Student: How does the starting design sit on its target, a ParB-like nuclease domain-containing protein?

Target: MAERKINTEIWLKNPRHSNYPAAADYLDLLLPRSRVQKIVAELKKEKTVLKKAKDILRASQLPLLPPENIHVKENIAKVKSGKKLSPVLLVRSERLIIADGYHRVCSIYYLSEDFDIPCRITDNR

Starting binder: QFTKEESIEFIKIGIAIRRSYRRRQGLSGDDDEDFDPENLSPEDRRRMEEMWAEWERRNPRAAAALQ

Here is the predicted structure of the unmutated complex.
């Protein structure tokens, strides 16, 4: 049985260190600080797993941002130039929270809705 | 939204640009360090531009969608 692997030609193996404070800043709008600190600490420990761009958007119930969105365009341009993208940070709640990487998910969706996106994911508990 | 063929070629070109740059700099292909396309040699830049022009000729609908 073939195991799907992270495409390290277009993805970093691990999230950039700066993505964790960014995720924390977003989560702070939704959750108490003590819970945010716990969630971010757990995300740093999680193994990276693969999720489809279309499934992330559907589970989060977030819209697909248009291709004219400046951040979506910037992420597509990164892939075009050969720069690597950082794995996405997710939190399971009543709906999936994209704590960091929403624009990256949208950008990859435009390339292929079935592309695997490396993610770290933990529970909101 | 790209077709599968358009996407595969799009990604391959980006990978080829990164690999060419890293090879010329003597860097490992598995290094996670970012490269800056502003630092491409004139030869690599011409090669990059030709590869993207060819992709655009073969994939006019996808190219128009990126504008």
């Amino acid at each position: 049985m073939a195991e799907r692997k992270i495409n390290t030609e277009i993805w970093l193996k691990n999230p950039r260190h700066s993505n964790y404070p960014a995720a924390a800043d977003y989560l702070d709008l939704l959750l108490p600080r003590s819970r945010v600190q716990k969630i971010v600490a757990e995300l740093k420990k999680e193994k990276t797993v693969l999720k489809k761009a279309k499934d992330i958007l559907r589970a989060s119930q977030l819209p697909l941002l248009p291709p004219e969105n400046i951040h979506v365009k910037e992420n597509i341009a990164k892939v075009k130039s050969g720069k690597k993208l950082s794995p996405v940070l997710l939190v399971r709640s009543e709906r999936l929270i994209i704590a960091d990487g929403y624009h990256r998910v949208c950008s990859i969706y435009y390339l292929s809705e079935d592309f695997d996106i490396p993610c770290r994911i933990t529970d909101n508990r | 939204q790209f077709t599968k063929e358009e996407s595969i070629e799009f990604i391959k070109i980006g990978i080829a640009i990164r690999r060419s740059y890293r090879r010329r700099q003597g860097l490992s292909g598995d290094d996670d360090e970012d490269f800056d396309p502003e630092n491409l040699s004139p030869e690599d830049r011409r090669r990059m531009e030709e590869m993207w022009a060819e992709w655009e000729r073969r994939n006019p609908r996808a190219a128009a969608a990126l504008q």

Tutor: All structures and outcomes here are model predictions, not experimental results. The binder's first helix lays F10 against target I76, V79, K80 and L111, and I11 against target I10 and F115. In the following loop, binder D32 and D34 pair with target K84 and R16, while F35 rests on target G82. Each trial mutates the baseline, the best design so far.

Student: What does F10V do to the binder?

Tutor: It ranks lower. Phenylalanine touches target I76, V79, K80 and L111, whereas the valine variant cannot be placed with confidence. Valine may be too short to reach this largely hydrophobic patch.

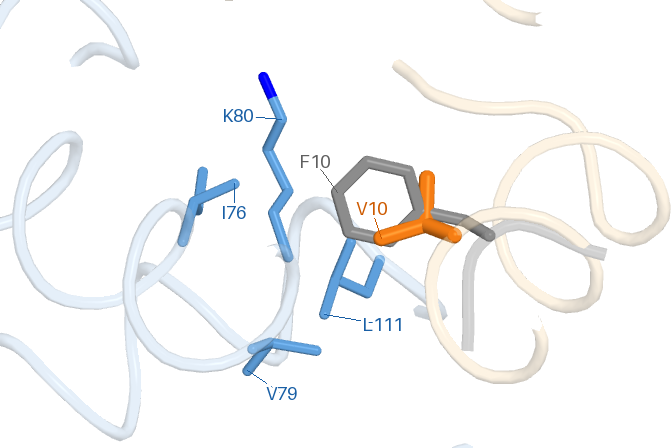
F10V near target I76, V79, K80 and L111, with the old side chain gray, the new one orange and target residues blue. In every panel, a dashed line is a polar contact in that particular model; a bond that most other predictions lack is treated as absent in the text.

Student: And F10M?

Tutor: Predicted affinity is higher, making this the baseline. Methionine keeps target K80 and L111, though not I76 or V79, and binder I17 and D32 gain contacts with target S81 and K13. A long, flexible side chain may preserve the reach valine lacks while letting the helix settle.

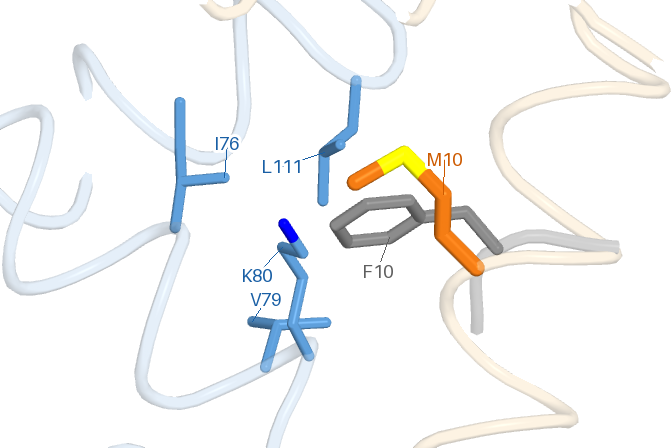
F10M with target I76, V79, K80 and L111.

Student: What about S7T, E56D and L66W together?

Tutor: They are predicted to improve binding and are carried forward. T7 keeps serine's hydrogen bond to the target L111 backbone, and its packing moves from L111 to target F115. W66 lies against target I76, where leucine only grazed K80. Position 56 has no lasting contact either way. Extra hydrophobic coverage could explain the gain, but no single mutation can be credited.

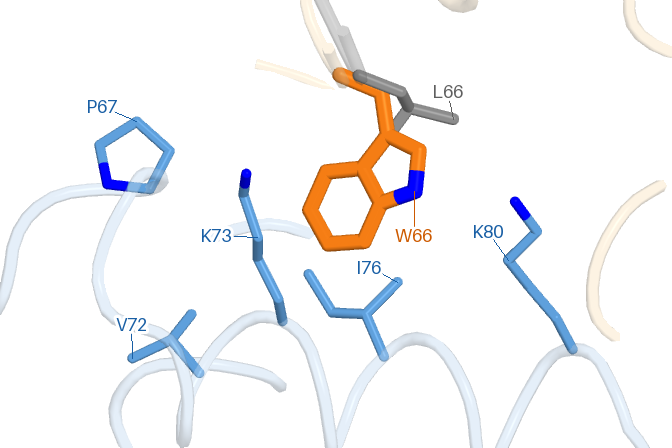
L66W with target P67, V72, K73, I76 and K80.

Student: How do I11E, I13V and F35I fare?

Tutor: They rank far worse. The binder docks differently, with E11 hydrogen-bonding to target N7 in place of isoleucine's packing on target I10 and F115. V13 loses a faint touch on target K80, and I35 holds target G82 but not K83. A charge facing a hydrophobic patch is a plausible culprit, though the effects are entangled.

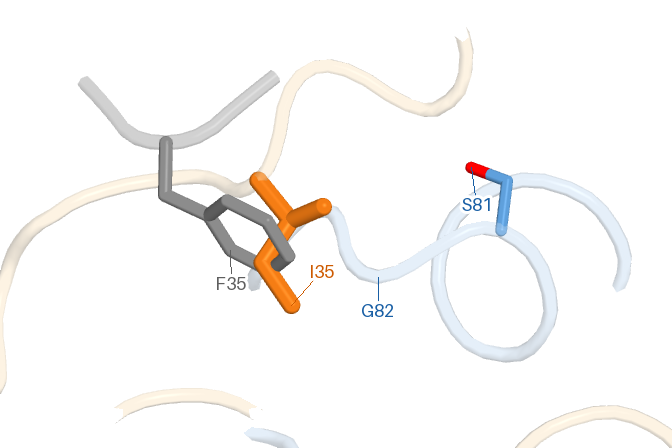
F35I with target S81 and G82, the old binder laid onto the new pose.

Student: What happens with Q1I?

Tutor: Predicted affinity is lower. Both side chains lie against target Y110, but binder M10 loses target V79, and binder D30 loses a salt bridge to target K84. The local contact does not explain the drop.

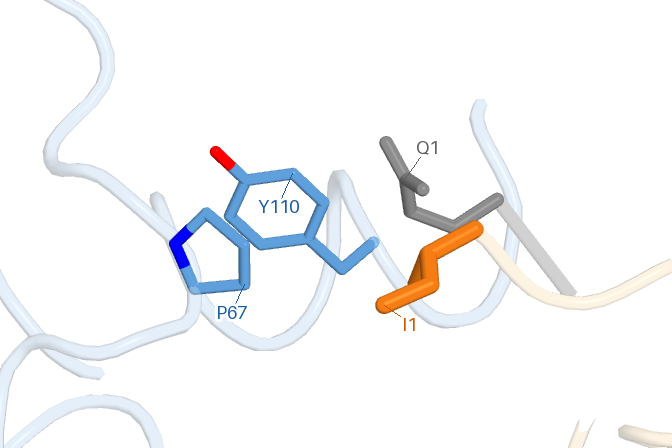
Q1I with target P67 and Y110.

Student: And R18Y with E33T and F35V?

Tutor: That combination is predicted to be very damaging, and no reliable pose emerges. In the baseline, R18 lies on target G82 and K84, F35 covers target G82 and K83, and E33 has no stable partner. Changing two residues that hold the same target loop may be too much, but their shares are unknown.

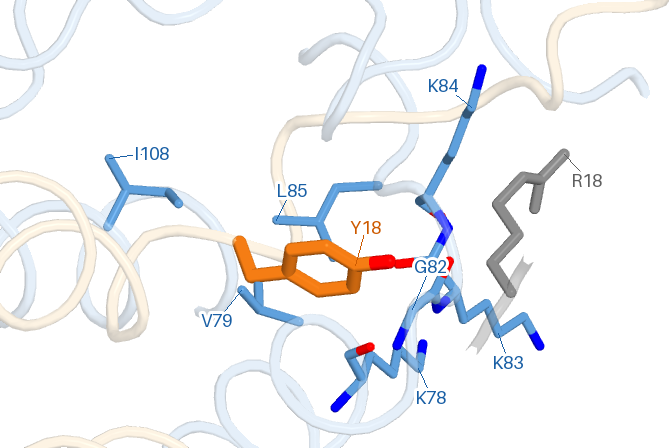
R18Y laid onto the earlier design's pose, near target G82, K83 and K84.

Student: What about F35L alone?

Tutor: It ranks far lower. The ring's packing on target G82 and K83 gives way to an uncertain pose. Glycine leaves the target backbone exposed, and a flat ring probably covers it better than branched leucine can.

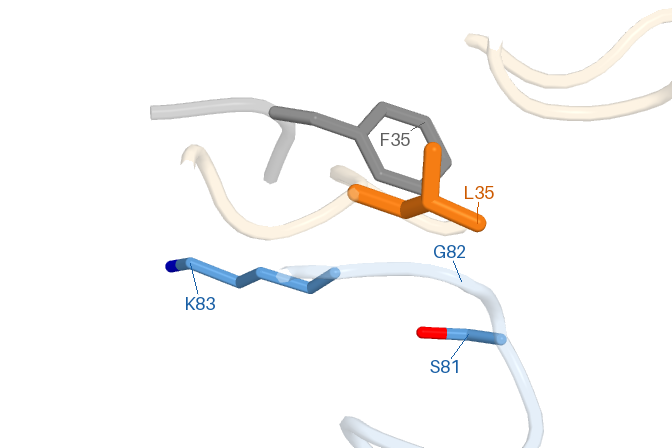
F35L laid onto the earlier design's pose, with target S81, G82 and K83.

Student: What does N59H bring?

Tutor: It is predicted to be advantageous and joins the baseline. Neither residue makes steady contact with the target. Binder R19 regains a salt bridge to target E9, which the starting design also has, but how histidine contributes is unclear.

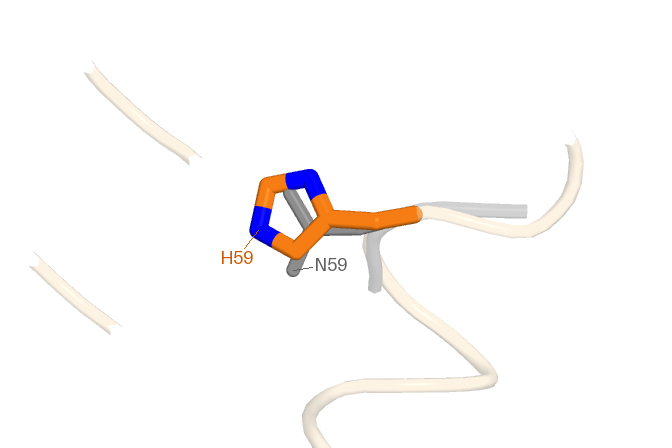
N59H, with no target residue close enough to draw.

Student: How does I13M compare?

Tutor: It ranks worse. Either side chain just brushes target K80. Binder M48 gains target S81, while binder Q1 loses a hydrogen bond to the target Y110 backbone. These changes offer no clear cause.

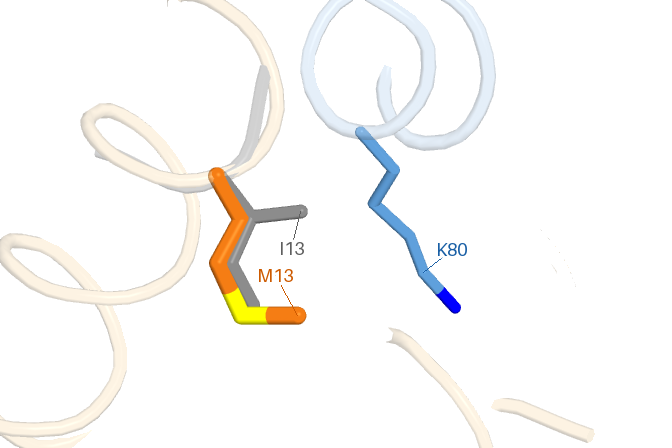
I13M with target K80.

Student: And S20A with D34G?

Tutor: Predicted affinity is higher, so both stay. Position 20 remains off the interface. D34 gives up its salt bridge to target R16 and its packing on K83, but binder D32 takes over R16 and hydrogen-bonds to the target K84 backbone. Binder R19 loses target E9 again. Glycine may let the loop rearrange and alanine may steady the helix, though neither is tested alone.

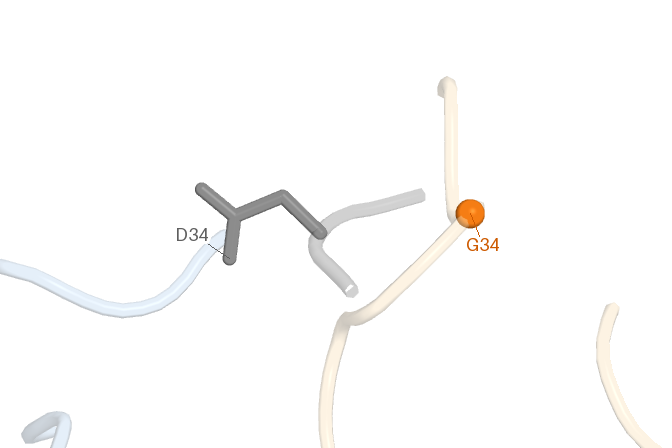
D34G, the old binder laid onto the new pose, with no target residue close enough to draw.

Student: What follows from R18H and D30A?

Tutor: They are predicted to impair binding severely, leaving no dependable pose. Baseline R18 hydrogen-bonds to the backbones of target E9 and G82, despite the like charge of target K84 nearby, and D30's backbone bonds to K84. Histidine probably cannot match arginine's reach, but D30A may matter too.

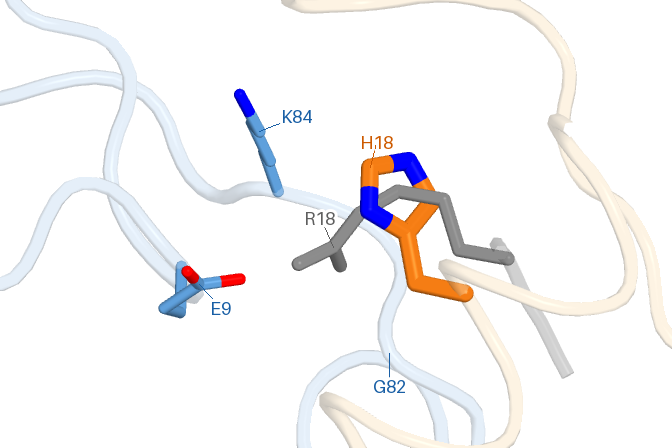
R18H with target E9, G82 and K84.

Student: What about F35R?

Tutor: Predicted affinity is much lower. F35 now spans target S81, G82 and K83, whereas the arginine variant has no convincing placement. It removes the aromatic ring and would put positive charge beside a target lysine, and either could hurt.

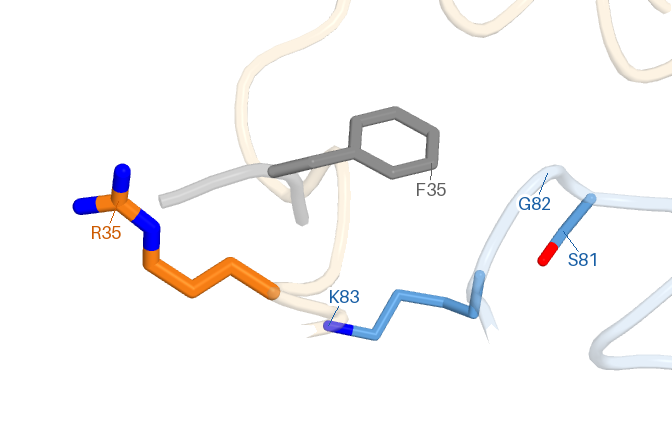
F35R laid onto the earlier design's pose, with target S81, G82 and K83.

Student: How does G14L do?

Tutor: It ranks lower. Glycine sits lightly against target V79 through G82. Leucine packs on V79 and K80, but the pose shifts: binder F2 loses target I76, and its backbone hydrogen bond moves from target Y110 to L111. The added bulk seems to push the helix out of place.

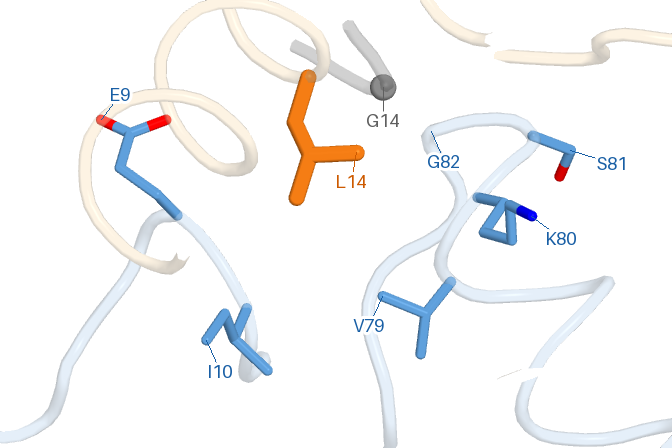
G14L with target V79, K80, S81 and G82.

Student: And F35Y?

Tutor: It is predicted to be tolerated, ranking about the same, so the baseline keeps F35. Tyrosine preserves the packing on target S81, G82 and K83 and adds a hydrogen bond to the S81 backbone. Losses elsewhere, including binder I17 on target S81, may offset that. Beside leucine and arginine, this suggests the aromatic ring is what counts.

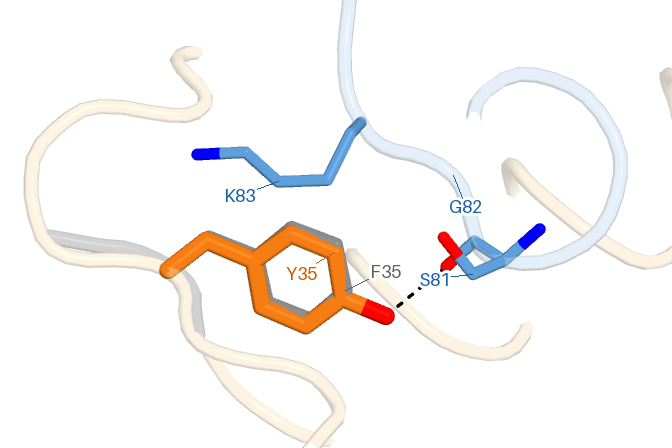
F35Y with target S81, G82 and K83.

Student: What does Q1W do?

Tutor: It is predicted to impair binding. Glutamine's hydrogen bond to the target Y109 backbone is traded for packing on target P67 and Y110. Binder W66 loses Y110, and binder W52 loses its bond to the target K80 backbone. With Q1I, this hints that a polar residue suits the position better.

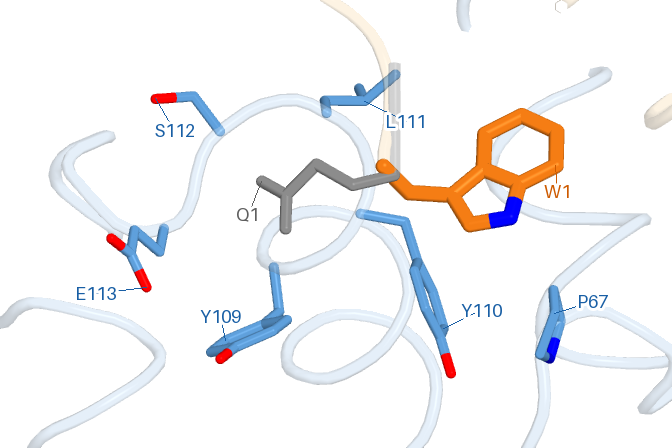
Q1W with target P67, Y109 and Y110.

Student: How about G14Y with D32Q?

Tutor: The pair ranks far worse, and its pose is unresolved. Tyrosine adds bulk where glycine lies close to the target, and glutamine removes the charge behind D32's salt bridges to target R16 and K83. Crowding would fit G14L, but either mutation could be responsible.

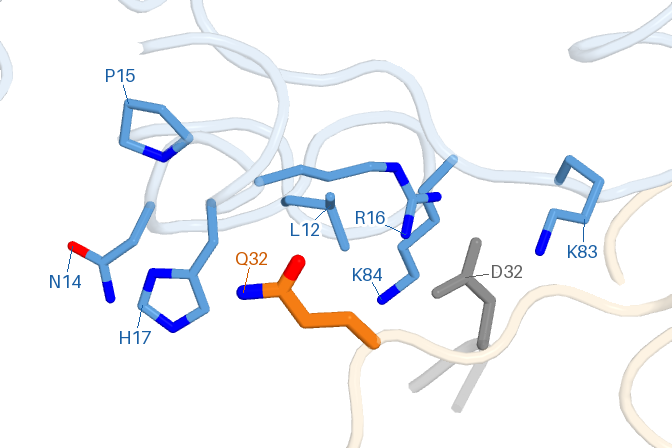
D32Q laid onto the earlier design's pose, with target R16, K83 and K84.

Student: And I13V with F35Y?

Tutor: Predicted affinity is lower. Y35 makes the same contacts as it does alone, and V13, like isoleucine, only skims target K80. Since F35Y is neutral on this baseline, I13V is the likely cause. With methionine also worse, isoleucine may support the binder's own fold, though the contacts cannot show that.

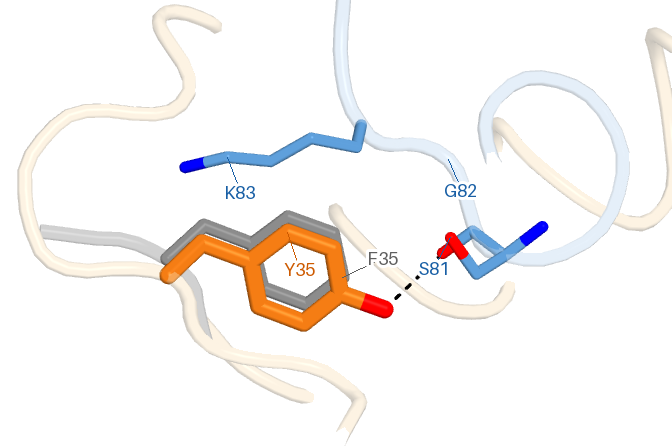
F35Y, made together with I13V, with target S81, G82 and K83.

Student: What about I11S?

Tutor: It is predicted to be highly damaging. Serine still touches target I10 but loses F115, and other contacts go too, including binder D32's salt bridge to target R16. A small polar side chain probably leaves the hydrophobic patch poorly covered, in keeping with the I11E variant.

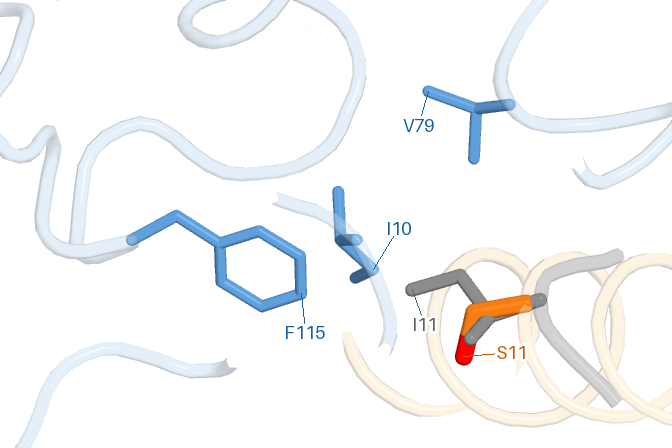
I11S with target I10, V79 and F115.

Student: Which design is best overall?

Tutor: The one carrying S7T, F10M, S20A, D34G, E56D, N59H and L66W. It ranks far higher than the start, and its interface is predicted with confidence.

Final binder: QFTKEETIEMIKIGIAIRRAYRRRQGLSGDDDEGFDPENLSPEDRRRMEEMWAEWDRRHPRAAAAWQ

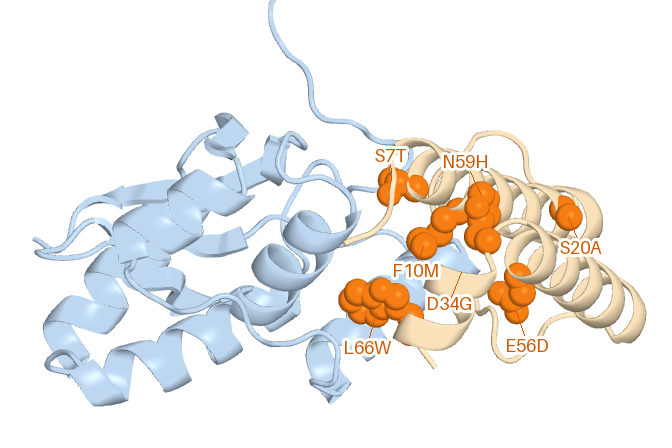
The final complex, with the target pale blue, the binder pale orange and side chains that differ from the start as orange spheres.

Student: So what does this target want from a binder?

Tutor: The predictions favor hydrophobic coverage of two neighboring patches. Binder M10 offers a long, flexible side chain to target I76, V79, K80 and L111, while I11 covers target I10 and F115. F2, T7 and W66 extend that surface, and a polar Q1 bonds to the target backbone.

Around target S81 to K84, they favor an aromatic ring at binder position 35. The best design also uses R18 for backbone hydrogen bonds and an acidic D32 between target R16 and K83, though neither is tested alone.

They favor keeping isoleucine at binder position 13 and glycine at 14, and avoiding a short side chain at 10, a polar one at 11, a hydrophobic one at 1 or a nonaromatic one at 35.